Engineer: The target is primosomal replication protein N from Betaproteobacteria: MNRLELEASVVEMGSLRYTPAGIPAIECTLTHAGSVLEAGTPRQIEFNISAVALGEIVEGVMALGLGQPVRLSGFLARKHRNSRTLVFHITALQEIGRD

The starting minibinder is: GRMTTERPITMPSGRRFLLTLIEDVDDNASSATIEQYDLDANGEIAALTQRKTFDDLDEAREMFDMLAAYLRGELPDDADYFFYMFLNDDDDNQ

The predicted pose of the binder on its target:
Amino acid sequence: MNRLELEASVVEMGSLRYTPAGIPAIECTLTHAGSVLEAGTPRQIEFNISAVALGEIVEGVMALGLGQPVRLSGFLARKHRNSRTLVFHITALQEIGRD
Amino acid sequence: GRMTTERPITMPSGRRFLLTLIEDVDDNASSATIEQYDLDANGEIAALTQRKTFDDLDEAREMFDMLAAYLRGELPDDADYFFYMFLNDDDDNQ
């Protein structure tokens, strides 16, 4: 199982690109801020993470406004086979809150 | 010398491409270039859509076969990200 959910917003949106087969792809940078319990102690967590979307979800990712809160579902994978860098692959998204 | 291999490709969607592998072999140097062209309704080249140059001929030949298989829909479902990163990546650590 490699499935993550993350509440975040886009702080930087990349350009729309395509695979050689015409599959759309977009990279973005997500920012997260929130509180979690770790060993019974509240901890404030903030970080940025690189993300990518491919295929049909790209349209939804491109429609996000910068700073708009969203819940993202996806998985983590290495940027390249030999990279230490992880990228969040977005497979679904849901707007947060009453809207 | 220079050697060119051409492969017409039809995707499962019906989109048509021409893939070319151009190999330049000199006494002390070699390079290869993969080019991908859209084809129009008459089978004529309409646009160049991708170009990638390699210093290693064996790598280029393997990639040429893999790209052809990818476009024909013969590779596993997760190949989309591989080809996105491989053809569009200017930095190995990003």

All structures and outcomes here are computed predictions, not measurements, and real binding may differ.

What does Y70→F do in the binder's first helix?

Analyst: Predicted binding is improved, and this mutant becomes the parent. Losing the hydroxyl removes a hydrogen bond to target T19, while the ring stays against target P20 and A21. Binder D80 now bonds to T19, and binder R15 and Q50 to the target backbone at A21 and Y18, respectively. These bonds may outweigh the packing lost elsewhere, at target A21, I23 and V52.

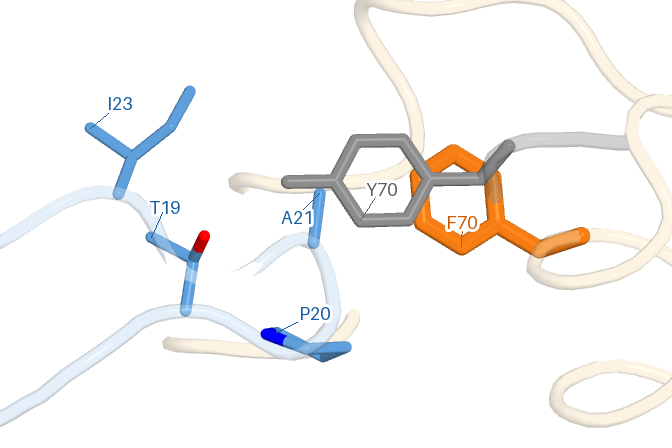
Y70→F, with the old side chain gray, the new one orange, and target T19, P20, A21 and I23 blue. Dashes in these pictures mark polar contacts in a single prediction; the discussion ignores those that don't recur across predictions.

Engineer: What about I9→V and I22→V in the strands, with Y81→D and M85→E in the second helix?

Analyst: Predicted binding is greatly reduced, with no reliable placement of the binder. In the parent, Y81 rests against target L54 and H89, and M85 against target K79. Acidic side chains probably replace that packing poorly, though no single swap can be blamed.

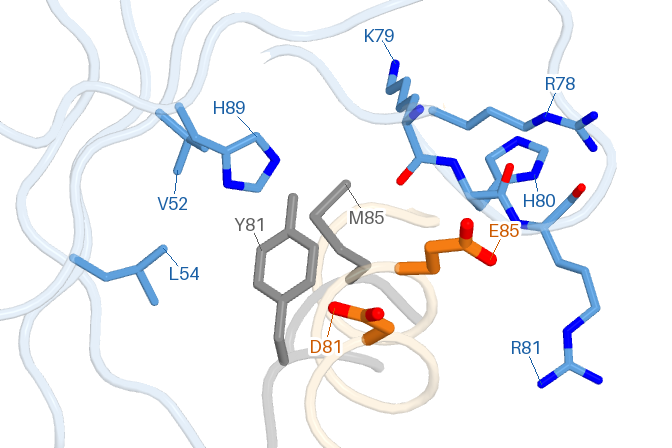
Y81→D and M85→E laid onto the parent's pose, near target L54, K79 and H89.

Engineer: And Y84→N, also in the second helix?

Analyst: It is predicted to bind far more weakly, and its pose is uncertain. The tyrosine lies across target Y18, T19 and A25 and hydrogen-bonds to target E27. Asparagine is likely too small to cover that surface and reach the acid.

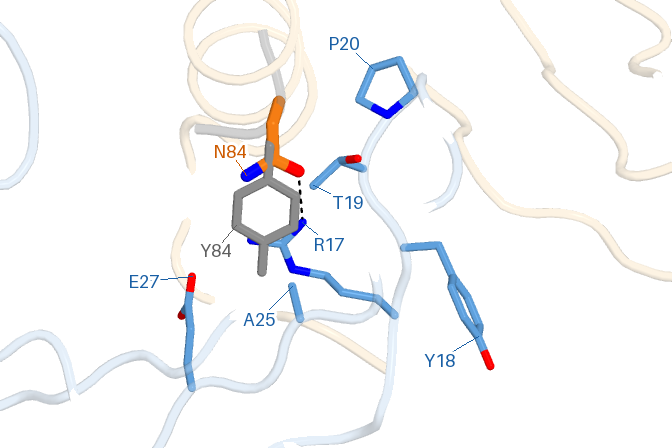
Y84→N with target Y18, T19, A25 and E27.

Engineer: How does Q36→F in the third strand fare?

Analyst: The swap is predicted to weaken binding sharply, leaving no dependable pose. The glutamine touches target P20 and hydrogen-bonds to its backbone. Phenylalanine cannot make that bond, and its ring may crowd the proline.

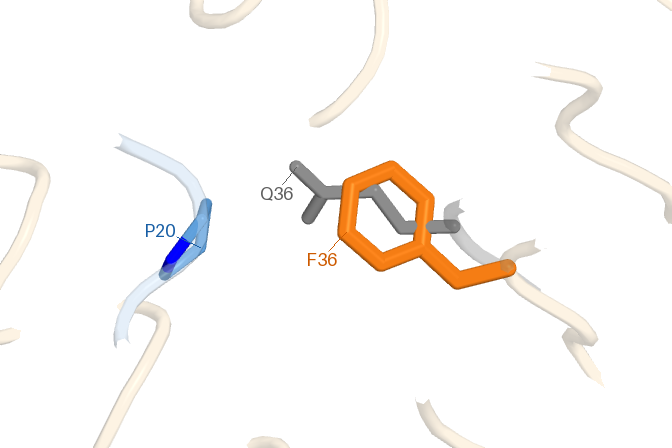
Q36→F beside target P20.

Engineer: What happens with F86→V in the second helix?

Analyst: Predicted binding is essentially unchanged, so the parent stays. Neither side chain keeps in contact with the target. A salt bridge appears between binder D91 and target K79, without evident benefit.

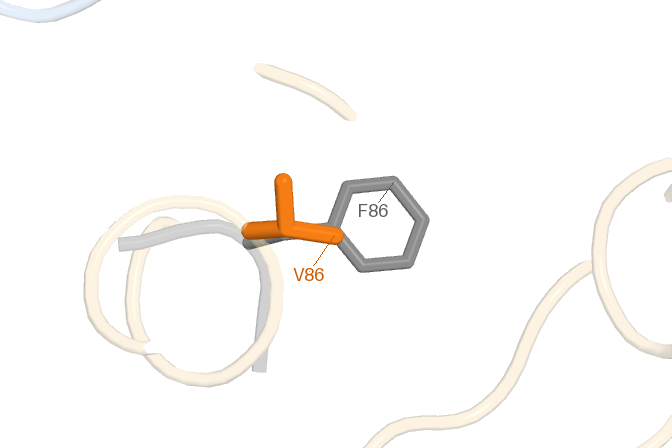
F86→V, with no target residue close enough to draw.

Engineer: And N88→S, further along that helix?

Analyst: Predicted binding stays about level, and the swap is not kept. Serine only grazes target R17, where asparagine sits against it. Binder Y84 gains packing and a hydrogen bond with R17, which may compensate.

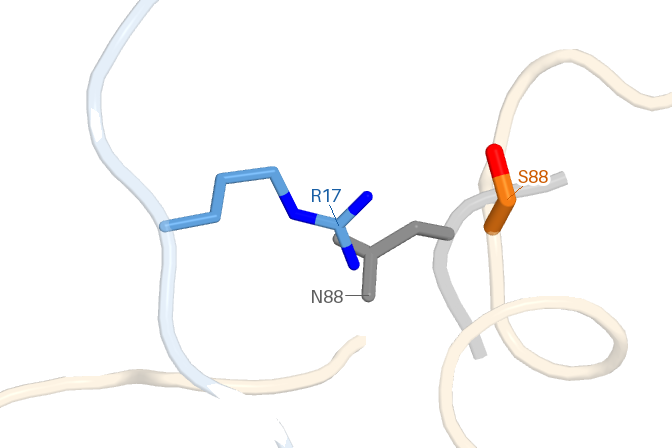
N88→S beside target R17.

Engineer: What about F17→Y in the second strand, L67→Q and L71→R in the first helix, and N88→E?

Analyst: This mutant is predicted to bind much more weakly and cannot be placed with confidence. Both parent leucines lie against target P20, which binder F17 also brushes, while N88 meets target R17. Polar replacements plausibly spoil the proline's nonpolar surroundings, but the swaps are not separated.

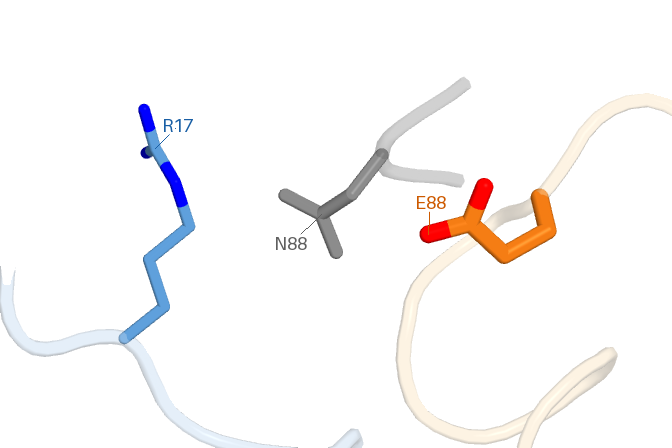
N88→E laid onto the parent's pose, beside target R17.

Engineer: What does M85→Q do?

Analyst: It leaves predicted binding about the same, so the parent stands. Methionine's packing against target K79 gives way to a hydrogen bond with that residue's backbone, apparently an even trade.

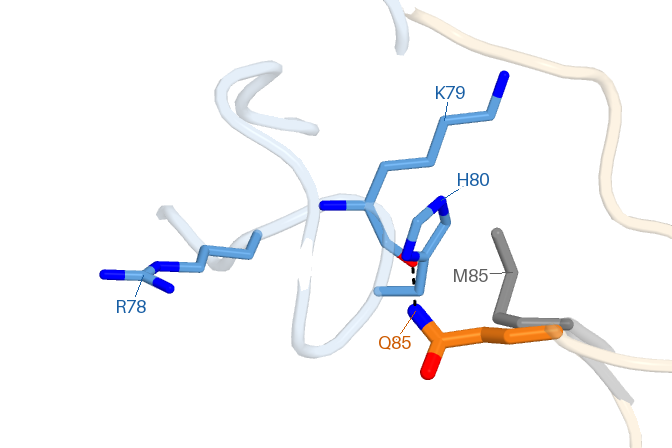
M85→Q with target R78, K79 and H80.

Engineer: And R15→N in the second strand?

Analyst: Predicted binding is effectively unchanged, and arginine is retained. Its hydrogen bond to the backbone of target A21 becomes a glancing contact, which suggests that bond is dispensable.

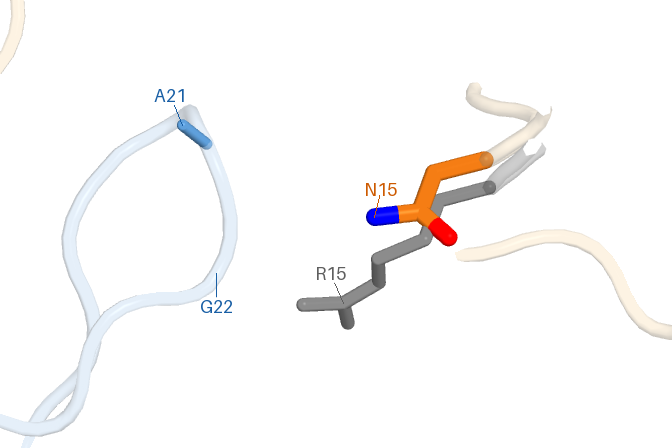
R15→N near target A21 and G22.

Engineer: How about I9→V and the loop swap N28→D, with F83→L and M85→Q in the second helix?

Analyst: Together they are predicted to strengthen binding, and all four enter the parent. Binder positions 9 and 28 make no lasting target contact, L83 meets target P20 more lightly than phenylalanine does, and Q85 bonds to the backbone of target K79. Since M85→Q alone is neutral, these contacts do not explain the gain.

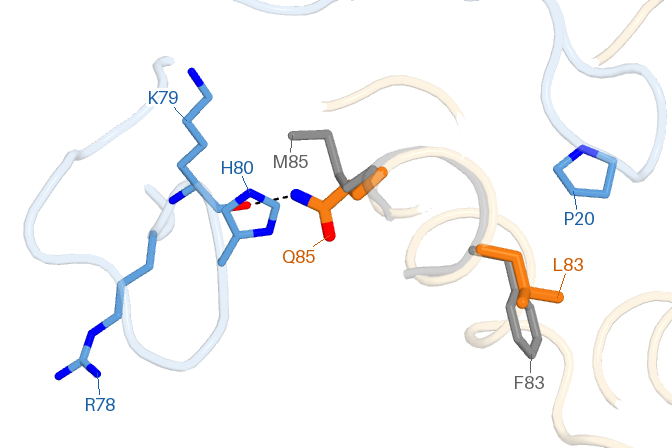
M85Q and F83L are shown as M85→Q near target K79 and F83→L near target P20.

Engineer: What follows from L87→V in the second helix?

Analyst: Predicted binding is greatly reduced. A faint contact with target P20 disappears, which hardly accounts for so large an effect. Valine branches close to the backbone and suits helices less well, so it may unsettle this one.

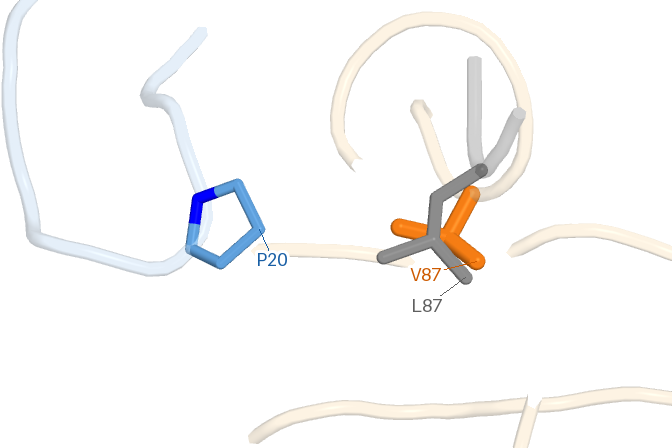
L87→V near target P20.

Engineer: And D26→S, in a loop?

Analyst: There is no appreciable change in predicted binding, and the swap is dropped. Neither aspartate nor serine engages the target consistently.

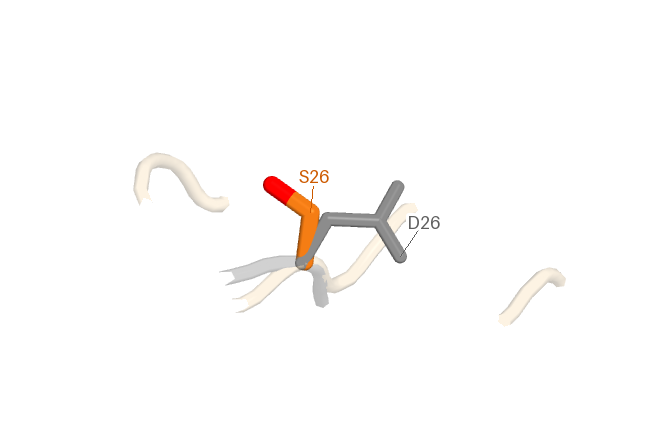
D26→S, with no target residue near enough to show.

Engineer: What about S13→D in a loop, R51→E in the fourth strand and E59→F in the first helix?

Analyst: The mutant is predicted to bind more tightly and becomes the parent. None of these positions holds a target contact before or after, so the contacts offer no explanation. The binder becomes more negative, which might suit the site's arginines and lysine, but no swap is isolated.

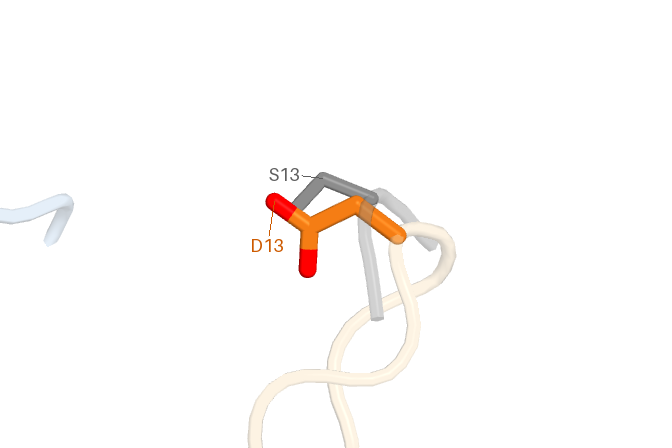
S13→D, with no target residue within drawing range.

Engineer: How does D89→F fare, just past the second helix?

Analyst: Predicted binding is reduced. Aspartate touches and hydrogen-bonds to target H80, whereas phenylalanine settles against target E27, V52 and K79. Binder Q50 also loses its bond to the backbone of target T19. The new packing, partly among charged residues, seemingly fails to repay the lost bonds.

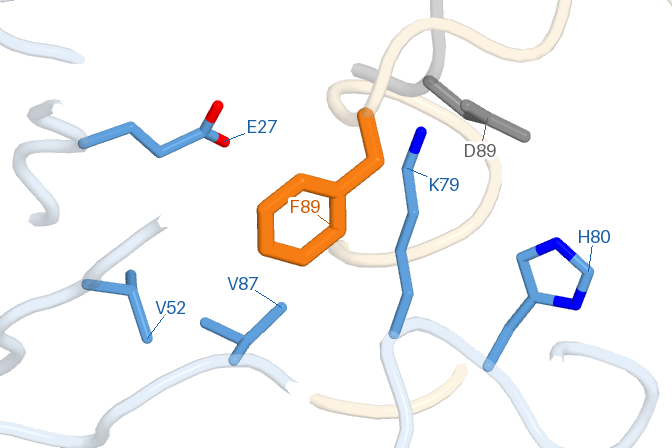
D89→F with target E27, V52, K79 and H80.

Engineer: And R15→I, Q85→R and D89→N together?

Analyst: They are predicted to weaken binding. Isoleucine loses the backbone bond to target A21, while R85 preserves the one to target K79. N89 gives up target H80 and only skims target E27. Given the R15→N and D89→F results, losing H80 is a plausible cause, though unproven.

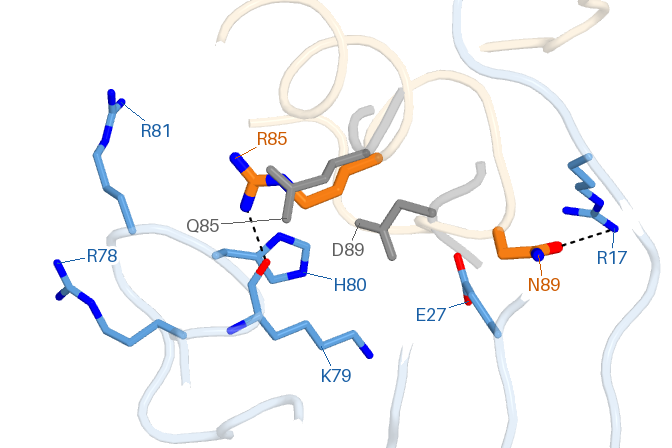
Q85→R and D89→N near target E27, K79 and H80.

Engineer: What of Y81→T, L83→R and L87→I, with D91→M in the tail?

Analyst: Predicted binding falls steeply, and no trustworthy pose emerges. Threonine lacks the ring that meets target L54 and H89. In the parent, L83 and L87 brush target P20, and D91 brushes target K79 and H80. The missing ring, a charge near the proline, or valine-like branching at position 87 could each contribute.

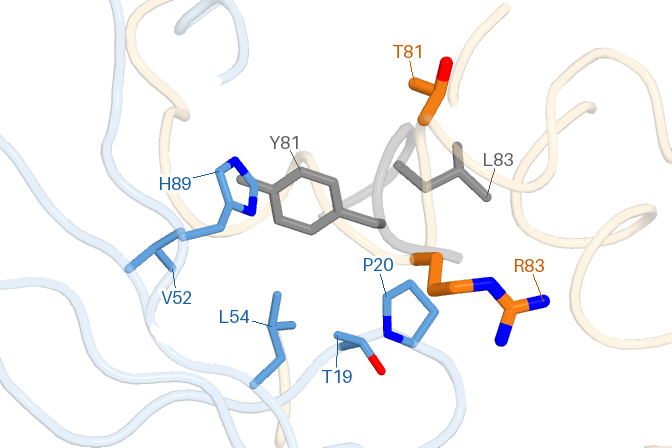
L83→R and Y81→T laid onto the parent's pose, near target P20, L54 and H89.

Engineer: And L71→M, Y84→F and N88→S, with Q94→S at the chain's end?

Analyst: This mutant is predicted to bind more weakly. M71 still meets target P20, S88 loosens contact with target R17, and position 94 stays unengaged. F84 covers target R17 through P20 and A25 but cannot hydrogen-bond to E27, and binder D89 loses target H80. Those missing bonds may be responsible, though the swaps' effects are entangled.

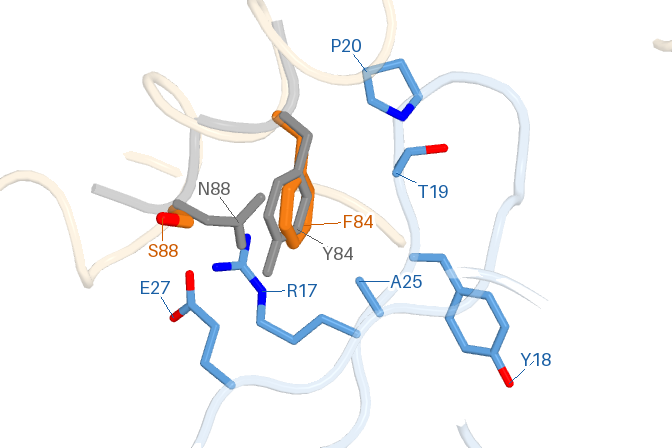
Y84→F and N88→S with target R17, Y18, T19, P20, A25 and E27.

Engineer: Which design is best overall?

Analyst: It is the parent carrying I9→V, S13→D, N28→D, R51→E, E59→F, Y70→F, F83→L and M85→Q. Its predicted binding is greatly improved over the start, with a confidently modelled interface: GRMTTERPVTMPDGRRFLLTLIEDVDDDASSATIEQYDLDANGEIAALTQEKTFDDLDFAREMFDMLAAFLRGELPDDADYFLYQFLNDDDDNQ

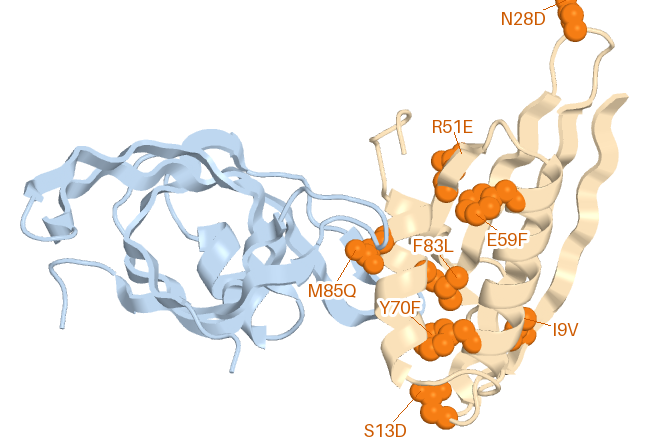
The final complex, with the target pale blue, the binder pale orange, and side chains that differ from the start as orange spheres.

Engineer: What does this target want from a binder?

Analyst: The predictions favor nonpolar side chains around target P20 and A21, supplied by binder L67, F70 and L71, with phenylalanine preferred to tyrosine at 70. Beside them, binder Q36, Q50 and D80 hydrogen-bond along the target's Y18 to A21 stretch.

In the binder's second helix, they favor tyrosine at 84, which both packs and bonds to target E27, leucine at 87, and probably a ring at 81 against target L54 and H89. Just beyond, aspartate at 89 suits target H80. Binder positions 15, 26, 85, 86 and 88 each tolerate the single swap tried.

The swaps to avoid are a bulky ring at 36 or 89, a short side chain at 84, and valine at 87. Combined swaps also suggest, less firmly, keeping charged or polar replacements out of the leucines around target P20.